Interface mutations in a nanobody designed against CusR

The target was the DNA-binding transcriptional activator CusR from Pseudomonadota, possibly a single domain of it: MTRGATRITLTSKEFTLLEFFLRHQGEVLPRSLIASQVWDMNFDSDTNAIDVAVKRLRAKIDNDFEPKLIQTVRGVGYMLEVPDGR

The starting nanobody, numbered sequentially rather than by an antibody scheme, was: QVQLVESGGGSVQAGGSLRLSCAASGKTSSIKRVGWFRQAPGKEREGVAALLPEFGFIYYADSVKGRFTVSLDNAKNTVYLQMNSLKPEDTALYYCAAVDGYPPGFMEPAAYDYWGQGTQVTVSA

A model of the two together, with the target as the first chain:
């Protein structure tokens, strides 16, 4: 996989997380929903794993790039979108 | 709707190169993902690469990594597939495809709604 000219290697879980974000692009996804849909976890599982996985995905596809695609929505969760304001 | 037309196919010896073009016309602003597929005789259609232009993402099949490169010319609404270091096993009818969303399955033909008629690539030993 590449973003622009840069080669990126995602683990299977990171790729599944990215596909989930893409399917719901522009929607705010709560941590619990991400956990259940990507990790098949219940609501009381360690949701810190979700934050770690998002951080790892950002490090690969987002941190060194512009525009930033993955957004944190405080108190709720995460969203993937192109930040063009539409 | 969207029409897709492939071109650039032909015959080449192993180790050679070809560049395929996929020209899009119609309501092209709605296209979210473009895929390249191929079908060898007696085999099922398989994904080669997928481009998500809004995000700048390109995904490649393992069999073509490092040899094939996808690019986009927005002014011409044309996606290119640069094929280098070609092998006889790359011989196939090559298709471009498009979809107006992000359904799962970058490399799944069922995830794409618009298809070209294909361009033949033949690689001799």
């Amino acid at each position: 996989m590449t973003r622009g000219a840069t080669r990126i290697t995602l683990t299977s879980k990171e790729f599944t997380l990215l596909e989930f974000f893409l399917r719901h692009q522009g929607e705010v996804l709560p941590r619990s929903l991400i956990a259940s849909q990507v990790w098949d976890m219940n609501f009381d599982s360690d949701t810190n794993a979700i934050d770690v996985a998002v951080k790892r995905l950002r490090a690969k596809i987002d941190n060194d790039f512009e525009p930033k695609l993955i957004q944190t929505v405080r108190g709720v969760g995460y969203m993937l979108e192109v930040p063009d304001g539409r | 709707q969207v029409q897709l037309v492939e071109s650039g196919g032909g015959s080449v010896q192993a180790g050679g190169s070809l560049r395929l073009s996929c020209a899009a016309s119609g309501k092209t602003s709605s296209i979210k993902r473009v895929g390249w597929f191929r079908q060898a005789p007696g085999k099922e259609r398989e994904g080669v690469a997928a481009l998500l232009p809004e995000f700048g993402f390109i995904y490649y099949a393992d069999s073509v990594k490092g040899r094939f490169t996808v690019s986009l010319d927005n002014a011409k609404n044309t996606v290119y597939l640069q094929m280098n270091s070609l092998k006889p096993e790359d011989t196939a009818l090559y298709y471009c495809a498009a979809v107006d969303g992000y359904p799962p399955g970058f490399m799944e033909p069922a995830a794409y709604d618009y298809w070209g008629q294909g361009t033949q690539v033949t690689v001799s030993a």

All structures and binding outcomes described here were computed, not measured.

1. Mutating phenylalanine 106 to histidine in CDR3 put the nanobody far ahead of the starting design in predicted binding. Phe106 had packed against the target's helical Phe15 and Leu22, whereas the smaller, more polar histidine lay against Ser12 and Phe15. The pose shifted, and the binder's Arg33 gained contact with target Phe15 and a salt bridge to Glu19. This rearrangement probably outweighed the few CDR2 contacts lost. His106 was carried forward.

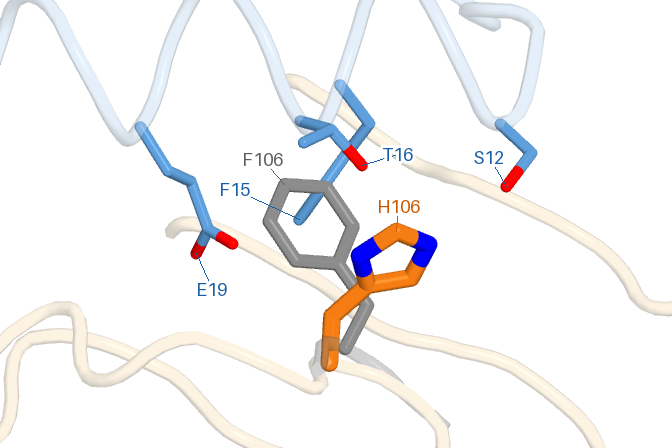
Phenylalanine 106 (gray, old binder laid onto the new pose) to histidine (orange), with target Ser12, Phe15, Thr16 and Glu19 (blue). Throughout, dashed lines are the polar contacts of just the one model drawn; a bond that most other predictions lack is treated as absent in the text.

2. When proline 104 to glutamate was introduced in CDR3, the modelled complex was about as tight as the best design so far. Proline had rested on the target's Arg23, while glutamate only grazed Arg23 and Gln37, forming no salt bridge. The proline's contact seemed dispensable, but the mutation was not kept.

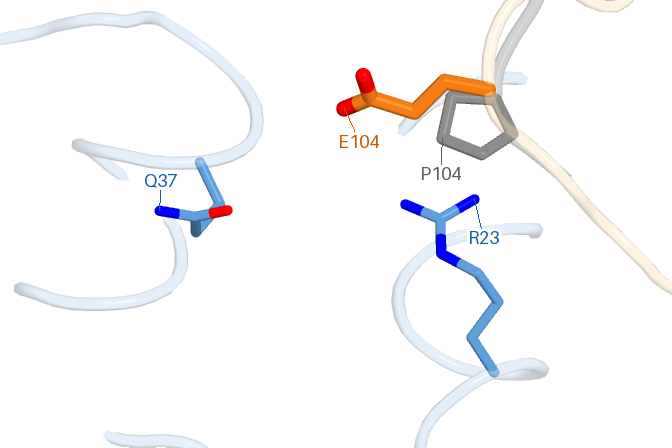
Proline 104 to glutamate, with target Arg23 and Gln37.

3. Phenylalanine 57 to tryptophan, in CDR2, counted as a loss for predicted binding. Phenylalanine had sat among the target's hydrophobic Ile8, Leu10, Leu18 and Ile61, also touching Arg3. Tryptophan reached Leu69 but lost Leu10 and Arg3, suggesting that the larger ring fitted this patch less well. Phe57 stayed.

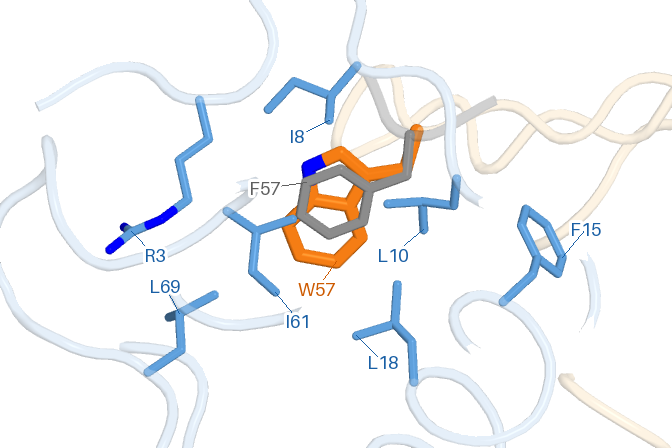
Phenylalanine 57 to tryptophan, with target residues including Ile8, Leu10, Leu18, Ile61 and Leu69.

4. Following isoleucine 58 to valine and histidine 106 to phenylalanine, predicted binding was greatly reduced. In CDR2, Ile58 had touched the target's Arg7 and formed backbone hydrogen bonds with strand residues Ile8 and Leu10; valine bonded to Thr2 instead. Phe106 returned to target Leu22, the pose shifted, and the binder's Arg33 lost its salt bridge. This resembled step 1 in reverse, implicating Phe106, although valine was not tested alone. Both were discarded.

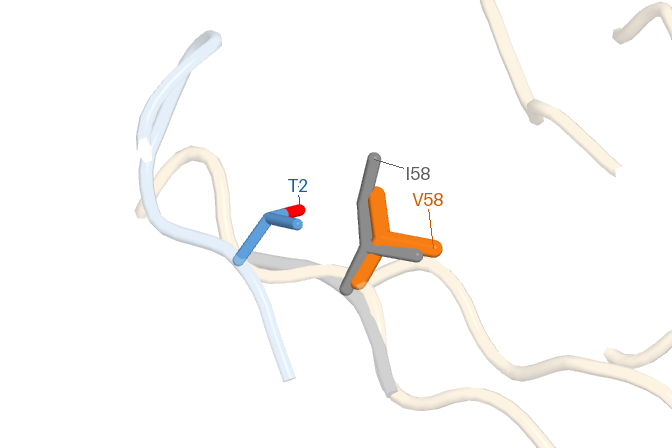
Isoleucine 58 to valine, with target Thr2 and the old binder laid onto the new pose.

5. With proline 103 to lysine and proline 104 to tyrosine, computed binding worsened. Position 103 remained marginal, and Tyr104 added the target's Phe20 to its Arg23 contact. Despite small gains elsewhere, the binder's Tyr102 lost its packing on Glu19 and its backbone hydrogen bond to Arg23. Removing both prolines may have loosened CDR3, and the pair was dropped.

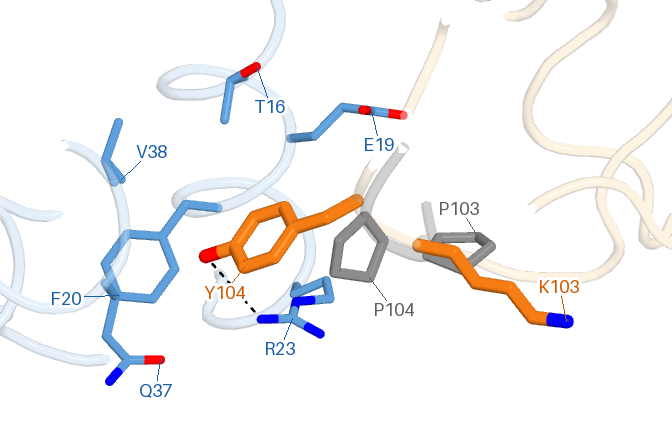
Proline 103 to lysine and proline 104 to tyrosine, with target residues including Glu19, Phe20 and Arg23.

6. Arginine 33 to asparagine, in CDR1, appeared to impair modelled binding severely and was rejected. Arginine had lain against the target's Phe15 and Glu19 and paired with the latter's negative charge. The variant could not be placed reliably, plausibly because short, neutral asparagine offered neither that reach nor that charge.

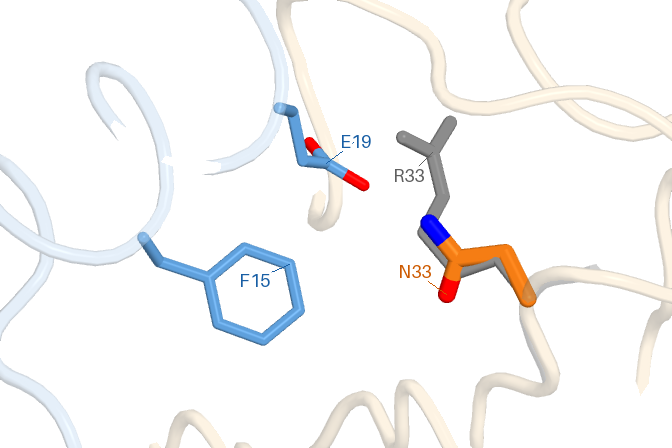
Arginine 33 to asparagine, laid onto the earlier pose, with target Phe15 and Glu19.

7. Tested together, leucine 51 to valine and tyrosine 102 to proline were predicted to fall far behind the best design so far. Either residue at CDR2 position 51 only brushed the target's Phe15. Tyr102 had packed on Glu19 and Leu22 and hydrogen-bonded through its backbone to Arg23, whereas proline hardly reached the helix. The missing aromatic ring and altered backbone were the likelier cause, though not isolated. Neither mutation was kept.

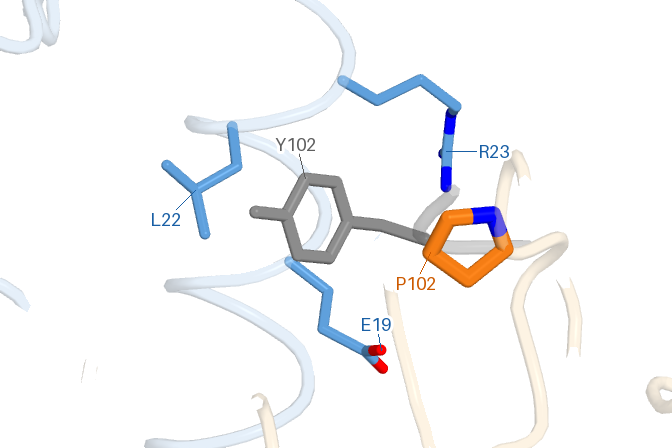
Tyrosine 102 to proline, with target Glu19, Leu22 and Arg23.

8. When arginine 33 to tyrosine and tyrosine 59 to leucine were introduced, the predicted complex was much weaker. Tyr33 still packed on the target's Phe15 and Glu19 but could form no salt bridge. In CDR2, Leu59 kept Ser12 and Phe15 but lost Thr11, and neighbouring contacts rearranged. Together with step 6, this suggested that position 33 needed charge as well as bulk, although leucine may have contributed. Both were discarded.

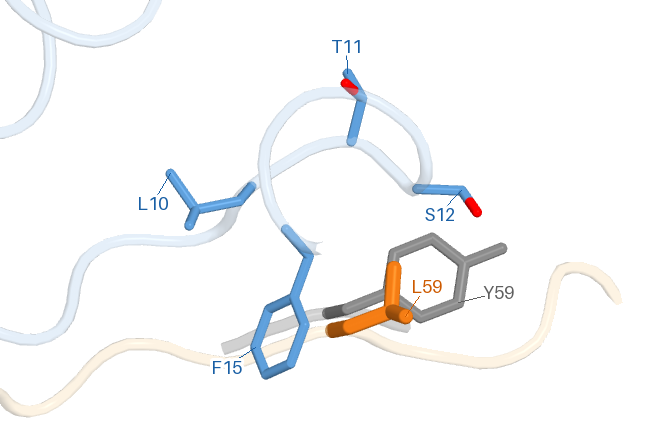
Tyrosine 59 to leucine, with target Leu10, Thr11, Ser12 and Phe15.

9. Glycine 56 to arginine with tyrosine 102 to lysine amounted to a heavy loss in predicted binding. In CDR2, Gly56 had made a backbone hydrogen bond to the target's Ile8, while Tyr102 had held the helix. No dependable pose emerged, so contacts could not apportion the blame, and the pair was dropped.

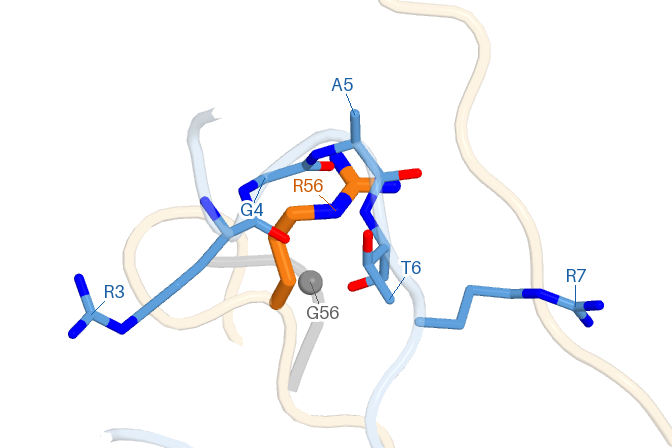
Glycine 56 to arginine, laid onto the earlier pose, with the target segment Arg3 to Arg7.

10. Following glutamate 54 to arginine and tyrosine 59 to valine, both in CDR2, predicted binding was enhanced. Glu54 had scarcely touched the target, but arginine formed a salt bridge with its loop residue Asp84, packed on Arg86 and hydrogen-bonded to that residue's backbone. Val59 kept target Ser12 and Phe15 while losing Thr11. The new charge pairing was a plausible explanation, but neither mutation was tested alone. Both were carried forward.

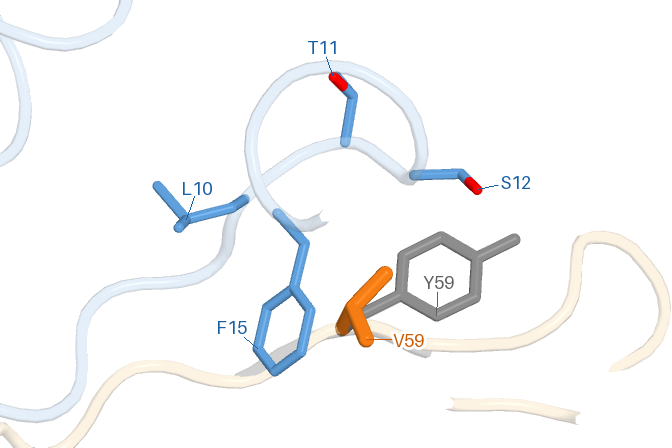
Tyrosine 59 to valine, with target Leu10, Thr11, Ser12 and Phe15.

11. With tyrosine 102 to leucine and proline 103 to arginine, modelled binding declined. Leu102 kept the target's Leu22 and the hydrogen bond to Arg23, but packed on Arg23 instead of Glu19. Arg103 made almost no contact. Leucine may have covered the helix less well, or the loop may have missed its proline; a new hydrogen bond from the binder's His106 to Ser12 did not compensate. Neither mutation was retained.

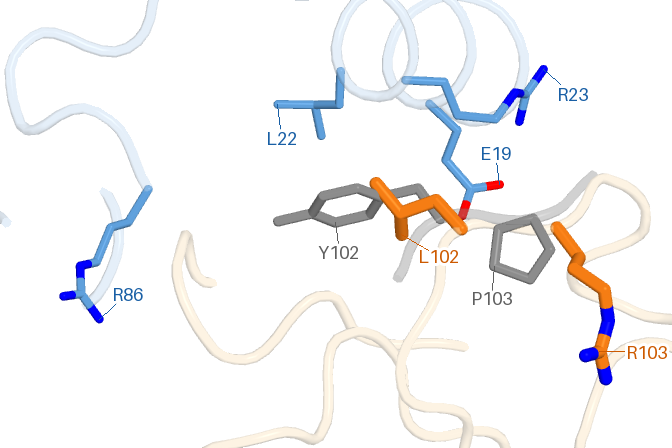
Tyrosine 102 to leucine and proline 103 to arginine, with target Glu19, Leu22, Arg23 and Arg86.

12. Tyrosine 102 to aspartate with histidine 106 to serine appeared to damage predicted binding greatly, and both were rejected. No credible pose was found. The pair removed two rings that had lain on the target's helix, at Glu19 and Leu22 and at Phe15 respectively, and aspartate may also have been repelled by Glu19.

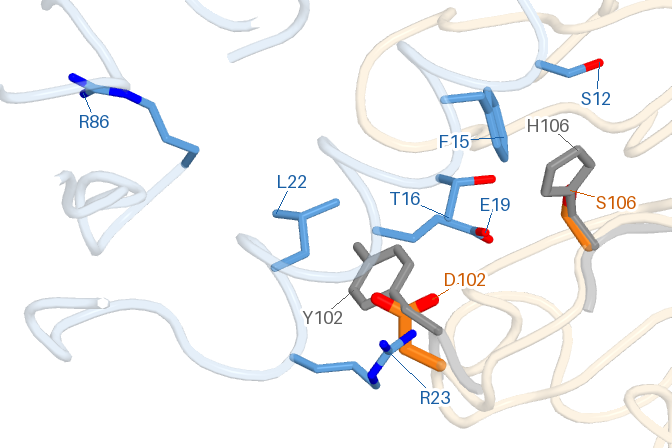
Tyrosine 102 to aspartate and histidine 106 to serine, with target residues including Phe15, Glu19, Leu22 and Arg23.

13. Tested alone, tyrosine 102 to lysine came out far behind the best design so far in the predictions. Lysine touched the target's Arg23 and hydrogen-bonded to the backbone of Leu22, but lost the packing on Glu19 and Leu22 and made no salt bridge. A flexible, charged chain seemed a poor substitute for the ring, which might also explain step 9. Tyr102 stayed.

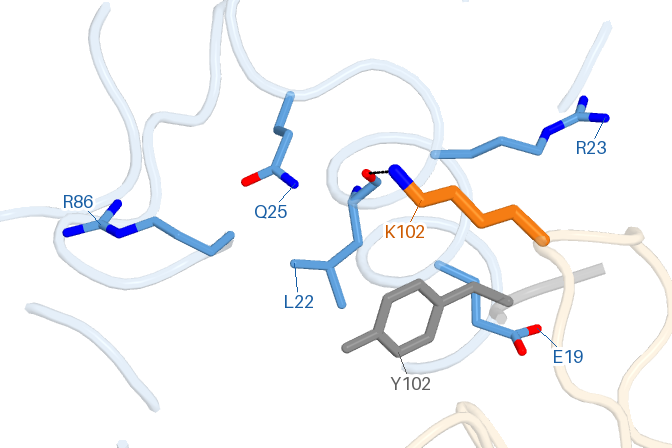
Tyrosine 102 to lysine, with target residues including Glu19, Leu22 and Arg23.

14. When glycine 56 to glutamate was introduced, the computed complex was essentially no different in strength. Glutamate preserved the backbone hydrogen bond to the target's Ile8 and lay against Arg7 without forming a salt bridge. The position evidently had room for a side chain, but this one was not adopted.

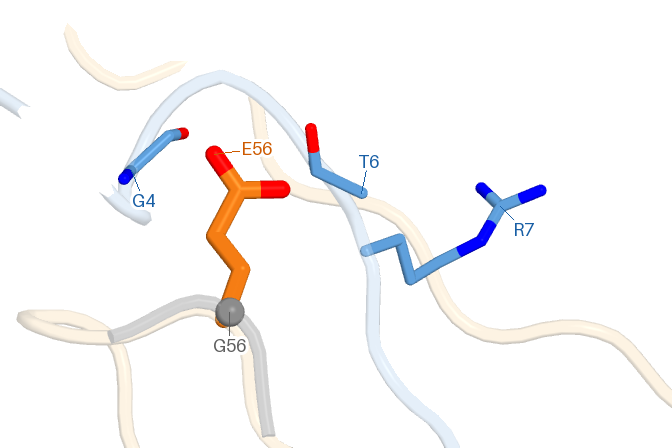
Glycine 56 to glutamate, with target Gly4, Thr6 and Arg7.

15. Glycine 56 to histidine with proline 104 to glutamate counted as a gain for predicted binding. His56 kept the bond to the target's Ile8, packed against loop residues Gly4, Thr6 and Arg7, and hydrogen-bonded to the backbone of Gly4. Glu104 only skimmed Arg23 and had been neutral on an earlier design in step 2, so histidine probably supplied the gain. Both were carried forward.

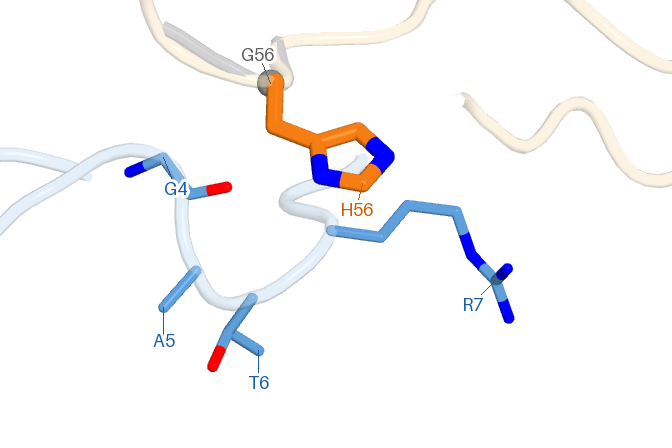
Glycine 56 to histidine, with target Gly4, Ala5, Thr6 and Arg7.

16. Following arginine 54 to leucine and valine 59 to threonine, predicted binding was about unaltered. Leu54 lost the salt bridge to the target's Asp84 and made little contact. Thr59 kept Phe15 and added hydrogen bonds to the backbone of Leu10 and Ser12, while the binder's Phe55 and Phe57 gained contacts. Either these changes offset the loss or the salt bridge mattered little. The pair was not kept.

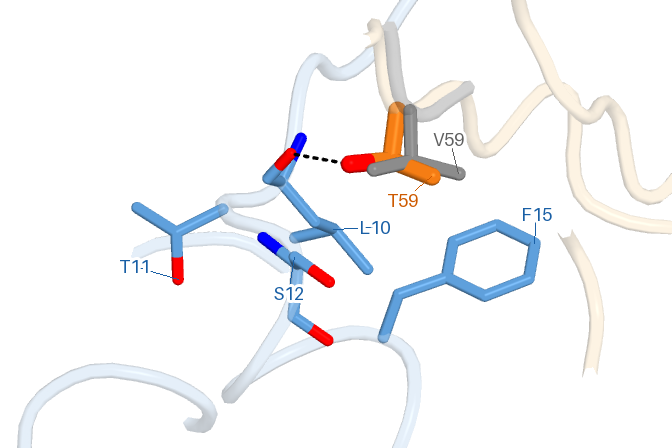
Valine 59 to threonine, with target Leu10, Thr11, Ser12 and Phe15.

The best design overall came from step 15 and carried Arg54, His56, Val59, Glu104 and His106. Its interface was modelled with confidence, and its predicted binding far exceeded that of the start: QVQLVESGGGSVQAGGSLRLSCAASGKTSSIKRVGWFRQAPGKEREGVAALLPRFHFIVYADSVKGRFTVSLDNAKNTVYLQMNSLKPEDTALYYCAAVDGYPEGHMEPAAYDYWGQGTQVTVSA

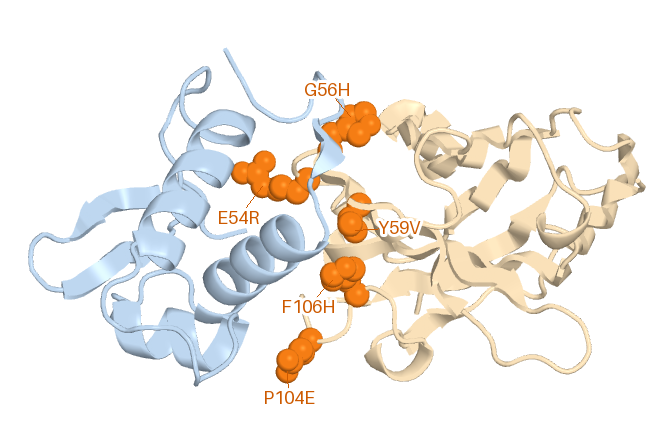
The final complex, with the target pale blue, the binder pale orange and side chains differing from the start as orange spheres.

The predictions favored a binder that gripped both the target's helix and its neighbouring strand. On the helix, they preferred a long, positive arginine at binder position 33 for Glu19, tyrosine at 102 across Glu19 and Leu22, and histidine rather than phenylalanine at 106 beside Phe15. Along the strand, they favored backbone pairing through positions 56 and 58, with Phe57 in the hydrophobic patch and probably histidine at 56 against the preceding loop. Positions 54, 59 and 104 were more permissive: Arg54 with Val59 did about as well as Leu54 with Thr59, and 104 accepted proline or glutamate. The predictions argued against removing the charge at 33, enlarging Phe57 to tryptophan or replacing Tyr102, and, less certainly, against losing Pro103, which was only ever mutated alongside another residue.